Designing an antibody Fv against a glutaredoxin

The surface covered by this antibody Fv consisted of helices and neighbouring loops on a glutaredoxin from the Terrabacteria group of bacteria.

Target sequence: MDNLKLYVSTVCPFCKKVERFIKKNNIEGIEITNIDFNSDARDVLVEKGGKKQVPALDLGNKIMYESDDIIDFLGNRE

Starting design: VH: QVQLVQSGAEVKKPGASVKVSCKASGYDFLVYAIHWVRQAPGQGLEWMGRILPINGRKKYAPRLQDRVTMTRDTSTSTVYMELSSLRSEDTAVYYCARKYSGSGYGEIVWGQGTTVTVSS VL: DVVMTQSPLSLPVTLGQPASISCKSSQSVDDDFGITSFNWFQQRPGQSPRRLIYKASSRDSGVPDRFSGSGSGTDFTLKISRVEAEDVGVYYCMQLQLTRLTFGQGTRLEIK

This is the structural model for those sequences.
Amino acid sequence: MDNLKLYVSTVCPFCKKVERFIKKNNIEGIEITNIDFNSDARDVLVEKGGKKQVPALDLGNKIMYESDDIIDFLGNRE
Amino acid sequence: QVQLVQSGAEVKKPGASVKVSCKASGYDFLVYAIHWVRQAPGQGLEWMGRILPINGRKKYAPRLQDRVTMTRDTSTSTVYMELSSLRSEDTAVYYCARKYSGSGYGEIVWGQGTTVTVSS
Amino acid sequence: DVVMTQSPLSLPVTLGQPASISCKSSQSVDDDFGITSFNWFQQRPGQSPRRLIYKASSRDSGVPDRFSGSGSGTDFTLKISRVEAEDVGVYYCMQLQLTRLTFGQGTRLEIK
């Protein structure tokens, strides 16, 4: 599986939850992009997923928005 | 429009199994977990478990884990909840539900409910 | 597991009078990240539950301003400033945690 992209923002408690989970579990292959500082990434998120909501996991052709679903997915990648 | 449409009412005898379906539409089925919650007559809501359709990952309430099985069919955007070894206390309305938007603060979108009656 | 305990379980109220429902959680609802995943739901007879309050105190869209929520940590309160006939139903507190939904046992509001 290619690298996954996680969209975050600066003031985002749920983003911190996902980021802590990634770090604590040494999950690799996740590119973290802060949409506060990257308007192109923000536009991609809205185009692919339909809303500017973070955290959001870009799975390539789909966006996963709920932080607990993201954590569950990342903890059980195949 | 996000919708969850459940299968119809069921009447079962003790010891039998029931399988309730929940068909999702109006959103990307694969990337949102679907929860199952039941409500016995005159009682509160009991969480039964959830399934994440993209990988089939499940988590069940410990009280029910020996009797509940949740599955999904990605081709029909449908999840299933099967409860085995039915008892009279399993008589309830069974709901599928999806968290709707907002990173853990989201509203719940509920299916219409499926009445399961267990009687001899 | 987290247990959420509501009081009272039955709440007869005179039309036009205030009502107050308490919910206590066995563990703090707030986490290290400042997230309060605490909600109030209303279930009218024969209907699916409807969210009234999220983040402990934020009213959902279309919810009348006579409904208000407050509290933090383990203690939460739903208030109705002036009860109307349409408010009859069962009220649930609910916690959204990670992969689990946890509900209080419900408070039945009735007009006396």
């Amino acid at each position: 599986m290619d690298n996954l992209k996680l969209y975050v923002s600066t003031v985002c408690p749920f983003c911190k939850k996902v980021e802590r989970f990634i770090k604590k579990n040494n999950i690799e292959g996740i590119e973290i992009t802060n949409i506060d500082f990257n308007s192109d990434a923000r536009d991609v998120l809205v185009e692919k997923g339909g809303k500017k909501q973070v955290p959001a996991l870009d799975l390539g052709n789909k966006i996963m928005y709920e932080s607990d679903d993201i954590i569950d997915f990342l903890g059980n990648r195949e | 429009q996000v919708q969850l449409v459940q299968s119809g009412a069921e009447v079962k005898k003790p010891g039998a199994s029931v399988k309730v379906s929940c068909k999702a539409s109006g959103y990307d089925f694969l990337v949102y977990a679907i929860h199952w919650v039941r409500q016995a007559p005159g009682q509160g809501l009991e969480w039964m478990g959830r399934i994440l359709p993209i990988n089939g990952r499940k988590k069940y309430a410990p009280r029910l884990q020996d009797r509940v099985t949740m599955t999904r069919d990605t081709s029909t955007s449908t999840v299933y909840m099967e409860l085995s070894s039915l008892r009279s206390e399993d008589t309830a309305v069974y709901y599928c539900a999806r968290k709707y938007s907002g990173s853990g603060y989201g509203e719940i979108v509920w299916g219409q409910g499926t009445t399961v009656t267990v009687s001899s | 597991d987290v247990v959420m305990t509501q009081s009272p379980l039955s709440l007869p109220v005179t039309l036009g009078q205030p009502a107050s429902i308490s919910c206590k959680s066995s563990q703090s609802v707030d986490d290290d990240f400042g997230i309060t995943s605490f909600n109030w739901f209303q279930q009218r007879p024969g209907q699916s539950p409807r969210r009234l309050i999220y983040k402990a105190s934020s009213r959902d869209s279309g919810v009348p301003d006579r409904f208000s929520g407050s509290g933090s940590g383990t203690d939460f309160t739903l208030k109705i400033s002036r009860v109307e006939a349409e408010d009859v139903g069962v009220y649930y507190c609910m916690q959204l945690q990670l992969t689990r939904l946890t509900f209080g046992q419900g408070t039945r509001l009735e007009i006396k």

On the target, an acidic stretch (Glu66, Asp68, Asp69, Asp72) lay beside a hydrophobic patch (Met64, Phe73), while another segment offered nonpolar Pro13 and Phe14 and basic Lys16, Lys17 and Arg20. Binder residues are marked heavy or light and numbered sequentially along each chain. All structures and binding effects described here were computed, not measured.

Step 1. The starting design served as the parent sequence for two mutations, heavy arginine 50 to isoleucine and heavy tyrosine 105 to arginine. The original arginine had formed a salt bridge with target Asp72, and the tyrosine had rested against target Phe14. Predicted binding was greatly reduced. The variant could not be placed reliably, and although losing the charge pair was a plausible cause, either mutation could have been responsible.

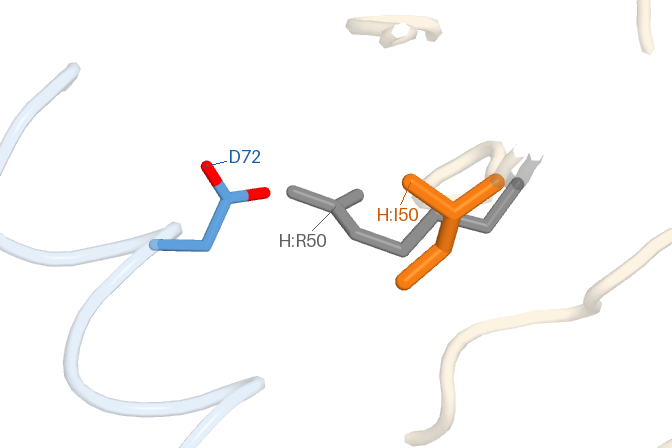
Heavy arginine 50 to isoleucine near target Asp72, overlaid on the parent's pose, with the old side chain gray, the new one orange and the target residue blue. Only one of the repeated predictions is pictured each time, with dashes for its possible hydrogen bonds; only those that persist from model to model count as bonds in the text.

Step 2. Heavy valine 31, which lay against target Lys62 and Met64, was changed to phenylalanine. Predicted affinity was much lower, and no dependable binding geometry emerged. The ring was probably too large for a space that suited valine.

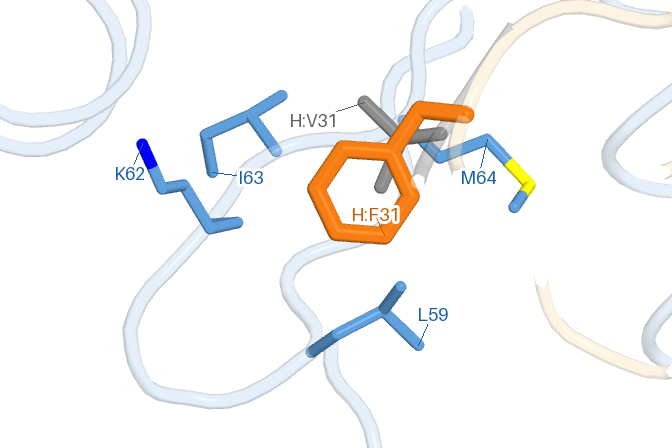
Heavy valine 31 to phenylalanine, with target Leu59, Lys62, Ile63 and Met64.

Step 3. Heavy tyrosine 32 to valine was combined with heavy tyrosine 105 to arginine. These tyrosines had contacted target Glu66 and Phe14, respectively. The pair reduced predicted binding and left the arrangement of the complex uncertain. Lost aromatic packing may have contributed, but neither mutation was tested alone.

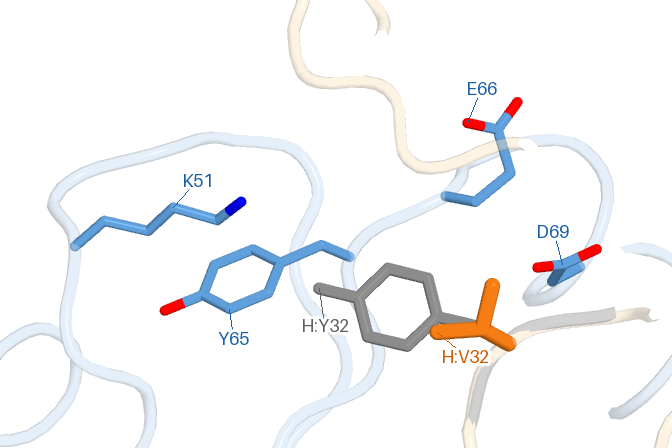
Heavy tyrosine 32 to valine, with target Lys51, Tyr65, Glu66 and Asp69.

Step 4. In CDR-H3, the third heavy-chain binding loop, tyrosine 100 was changed to tryptophan and glycine 104 to arginine. Both had only grazed target Glu66, and the glycine had also brushed target Phe14. Predicted affinity was far lower. No trustworthy pose was found, perhaps because the loop could not accommodate the added bulk.

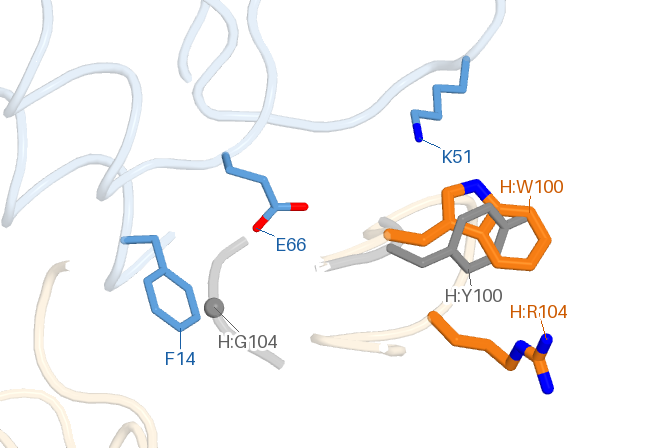
Heavy tyrosine 100 to tryptophan and glycine 104 to arginine, overlaid on the parent's pose, with target Phe14, Lys51 and Glu66.

Step 5. Heavy glycine 106, which had no lasting contact with the target, was changed to threonine. Predicted binding was sharply reduced, and the binder's placement became uncertain. Contacts did not explain this, but glycine permits backbone angles that threonine resists, so the loop's shape may have depended on it.

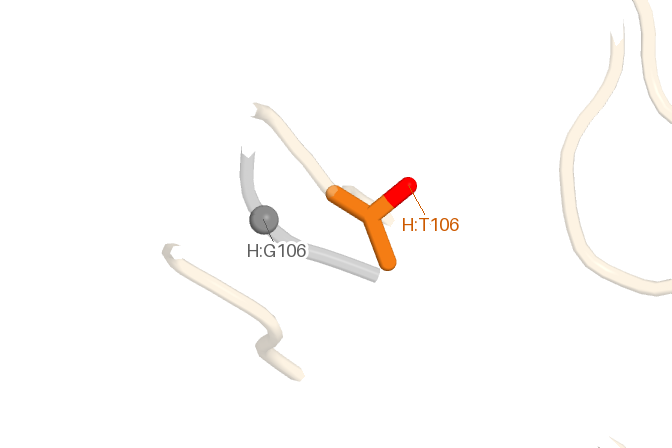
Heavy glycine 106 to threonine, with no target residue near enough to be drawn.

Step 6. Heavy aspartate 28 to tyrosine replaced a CDR-H1 residue that had leaned on target Lys62 and formed a salt bridge with it. The result was a much lower predicted affinity, with no reliable model of the complex. A neutral ring could not supply that charge pair, which probably helped anchor the loop.

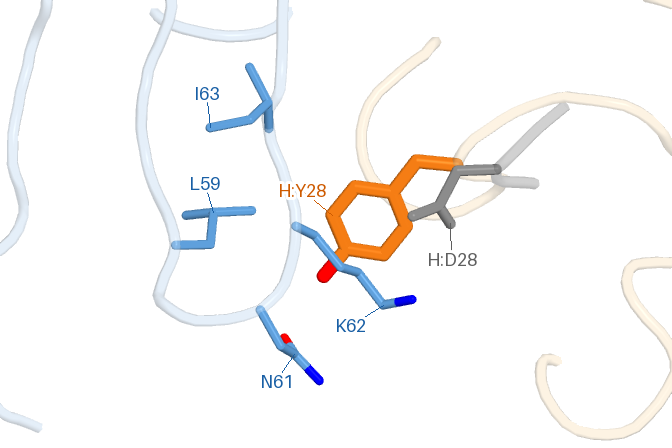
Heavy aspartate 28 to tyrosine, overlaid on the parent's pose, with target Leu59, Asn61, Lys62 and Ile63.

Step 7. CDR-H2 received heavy leucine 52 to phenylalanine and heavy arginine 57 to asparagine. The leucine had touched target Met64, Asp69 and Phe73, while the arginine had a salt bridge with target Asp72 and a hydrogen bond to Asn76. Predicted binding improved, and this variant became the parent sequence. Heavy Phe52 kept the leucine's contacts and reached target Asp72, and heavy Asn57 hydrogen-bonded to the backbone of target Asn76. Hydrogen bonds also appeared from heavy Lys59 to target Asn76 and from light Thr99 to target Asp72, although light Asp32 lost its salt bridge with target Arg20. Fuller coverage of the hydrophobic patch may have helped, but the gain belonged to the pair.

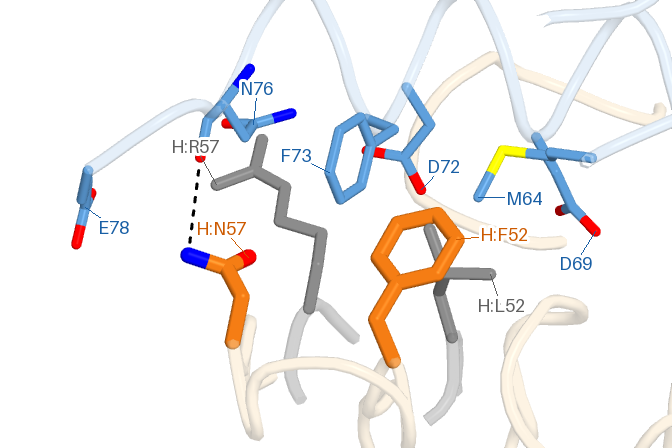
Heavy leucine 52 to phenylalanine and arginine 57 to asparagine, with target Met64, Asp69, Asp72, Phe73 and Asn76.

Step 8. Light phenylalanine 33, lying across target Lys16, Lys17 and Arg20, was changed to glutamate. Predicted binding was essentially unchanged, so the parent sequence was kept. The glutamate still touched Lys16 and Arg20 and formed a salt bridge with the latter, but no longer reached Lys17. The new charge pair may have roughly offset the lost packing.

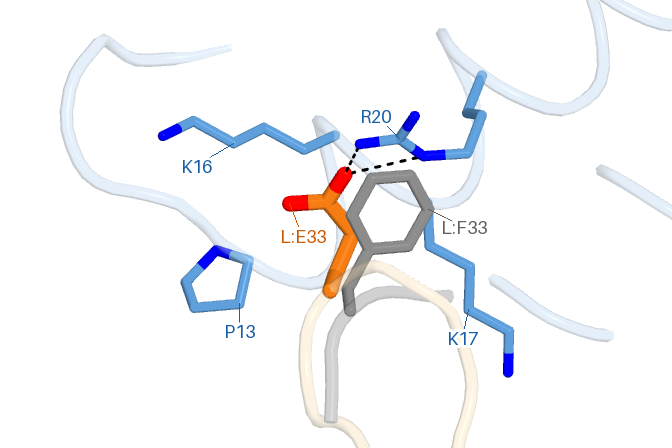
Light phenylalanine 33 to glutamate, with target Pro13, Lys16, Lys17 and Arg20.

Step 9. Heavy alanine 33 to tyrosine came with heavy glycine 104 to aspartate. The alanine's backbone had hydrogen-bonded to target Asp69, and the glycine had made glancing contact with target Phe14. Predicted affinity was far lower, and the complex could not be modelled with confidence. As in step 4, enlarging a small residue may have crowded the interface or distorted a loop.

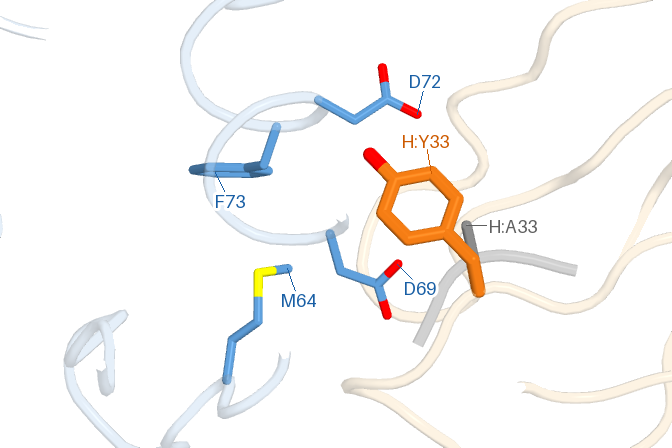
Heavy alanine 33 to tyrosine, with target Met64, Asp69, Asp72 and Phe73.

Step 10. Heavy arginine 50 was changed to histidine and light aspartate 31 to lysine. They had formed salt bridges with target Asp72 and Lys17, respectively. Together the mutations greatly reduced predicted binding. The histidine kept only a hydrogen bond to Asp72, and the new lysine found no stable partner. Light Phe33 gained contact with target Phe21, but heavy Ala33 and Lys59 lost their hydrogen bonds and heavy Lys99 its packing against target Glu66. Removing charge pairs from both chains was the likely cost.

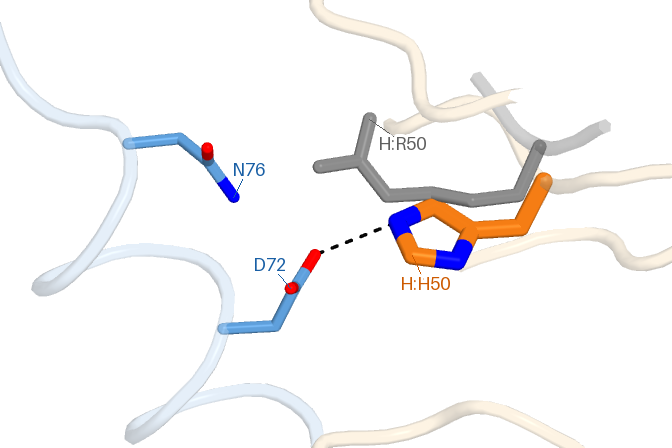
Heavy arginine 50 to histidine, with target Asp72 and Asn76.

Step 11. Heavy serine 101, hydrogen-bonded to target Glu66 through both backbone and side chain, was changed to glycine. Predicted affinity stayed about level, and the mutation was not carried forward. The glycine made no persistent contact, suggesting that those bonds added little net stability, perhaps because water could replace them.

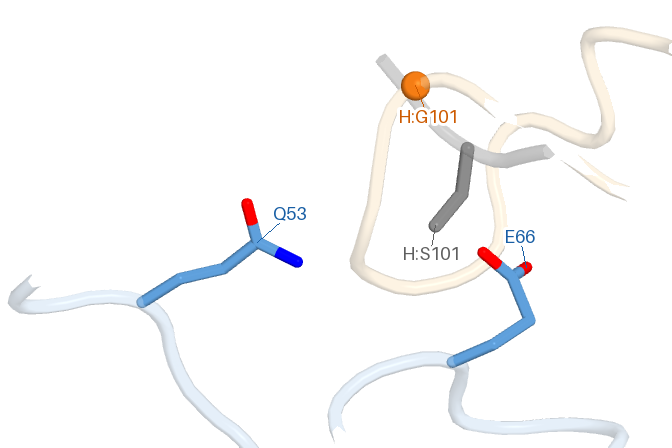
Heavy serine 101 to glycine, with target Gln53 and Glu66.

Step 12. Heavy lysine 99, which in the parent sequence rested against target Glu66, was changed to arginine. Predicted affinity was higher, and the mutation was retained. The arginine contacted target Glu66 and Asp68 and formed a salt bridge with Asp69, while light Asp32 regained its bridge to target Arg20. Since the charge was the same, the broader guanidinium group probably fitted the acidic cluster better.

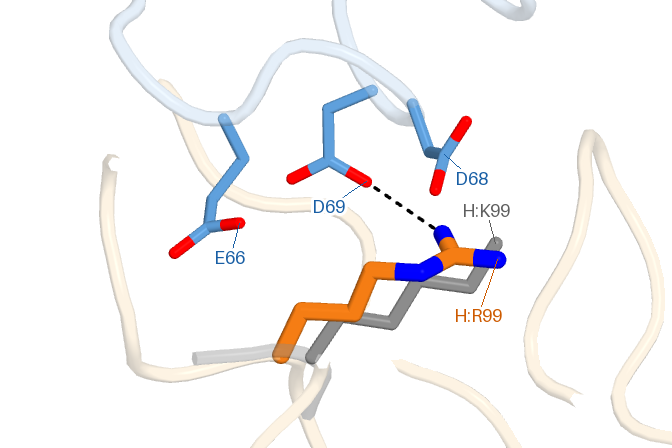
Heavy lysine 99 to arginine, with target Glu66, Asp68 and Asp69.

Step 13. Light phenylalanine 33 to tyrosine was paired with light leucine 98 to proline. The phenylalanine had lain against target Lys16 and Arg20, and the leucine had only skimmed target Asp68 and Ile71. Predicted binding improved, and both mutations entered the parent sequence. The tyrosine kept the ring's contacts, reached target Pro13 and hydrogen-bonded to Arg20. The proline settled against target Ile71 and Asp72, and heavy Arg99 gained a salt bridge with target Asp68. A closer fit at either site could have accounted for the gain.

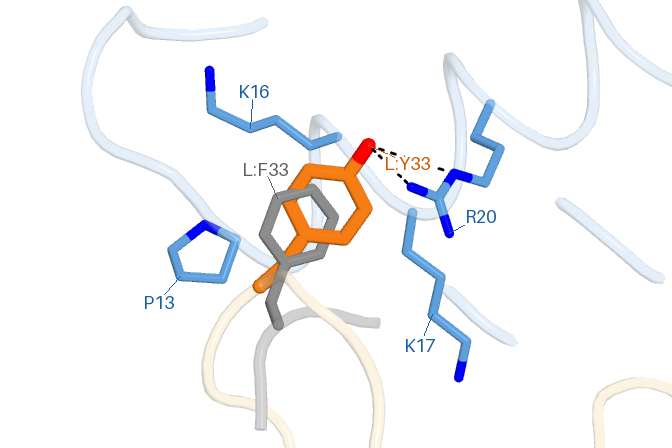
Light phenylalanine 33 to tyrosine, with target Pro13, Lys16, Lys17 and Arg20.

Step 14. Heavy phenylalanine 52 was returned to leucine, and light threonine 99 was changed to isoleucine. The ring had covered target Met64, Asp69, Asp72 and Phe73, and the threonine had hydrogen-bonded to Asp72. Predicted affinity was much lower. The leucine held only Met64 and Asp69, the isoleucine made no consistent contact, and several heavy-chain contacts shifted. Thinner packing and the lost hydrogen bond may both have mattered.

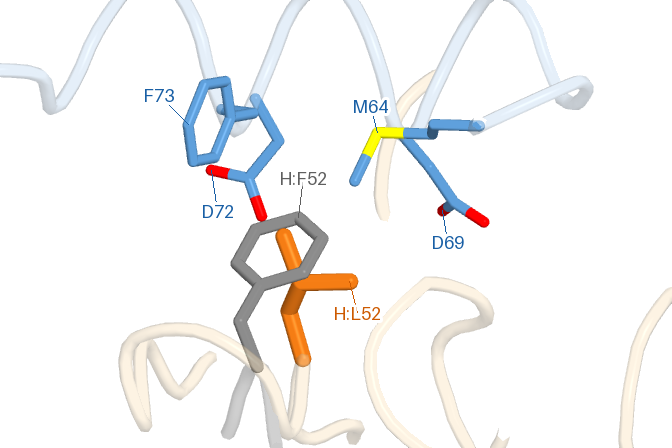
Heavy phenylalanine 52 to leucine, with target Met64, Asp69, Asp72 and Phe73.

Step 15. Heavy valine 31 to threonine accompanied heavy tyrosine 105 to serine. The valine had touched target Lys62, Ile63 and Met64, and the tyrosine target Phe14. With predicted binding about unchanged, the parent sequence stood. Both replacements preserved those contacts, and the threonine added a hydrogen bond to the Ile63 backbone. Threonine's valine-like shape probably let it fit, and the tyrosine ring seemed dispensable in this pairing.

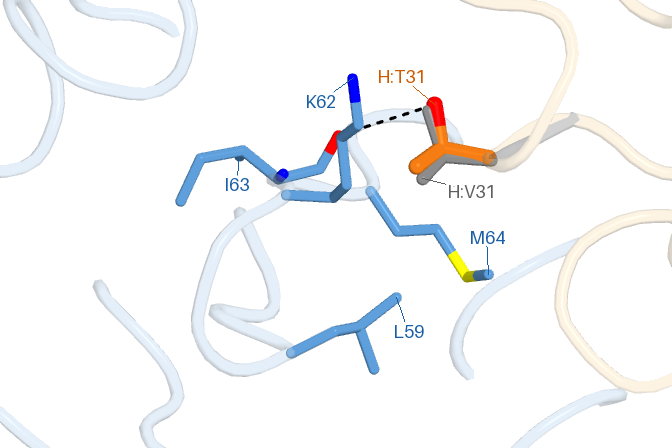
Heavy valine 31 to threonine, with target Leu59, Lys62, Ile63 and Met64.

The best design came from step 13 and carried heavy Phe52, Asn57 and Arg99 with light Tyr33 and Pro98. Its predicted affinity was far higher than the starting design's, and its interface was modelled with confidence.

Final design: VH: QVQLVQSGAEVKKPGASVKVSCKASGYDFLVYAIHWVRQAPGQGLEWMGRIFPINGNKKYAPRLQDRVTMTRDTSTSTVYMELSSLRSEDTAVYYCARRYSGSGYGEIVWGQGTTVTVSS VL: DVVMTQSPLSLPVTLGQPASISCKSSQSVDDDYGITSFNWFQQRPGQSPRRLIYKASSRDSGVPDRFSGSGSGTDFTLKISRVEAEDVGVYYCMQLQPTRLTFGQGTRLEIK

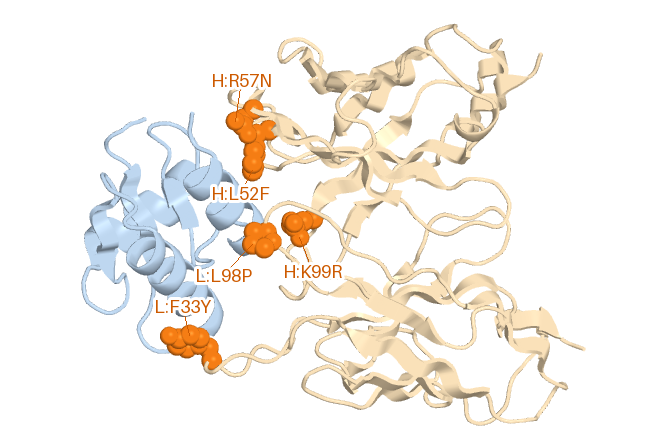
The whole final complex, with the target pale blue, the binder pale orange and side chains that differ from the start as orange spheres.

Overall, the predictions favored complementary charges: heavy Arg99 against target Asp68 and Asp69, heavy Arg50 against target Asp72, and heavy Asp28 against target Lys62. On the evidence of paired mutations, they also favored an aromatic ring at heavy 52 over target Met64 and Phe73, a hydrogen-bonding residue at heavy 57, and compact light Pro98 and polar light Thr99 beside target Asp72. Light 33 accepted a ring or an acid against the target's basic helix. The predictions disfavored removing the charge pairs, placing bulky residues at heavy 31 or 33, and replacing heavy Gly104 or Gly106, although heavy 33 and 104 were never tested alone.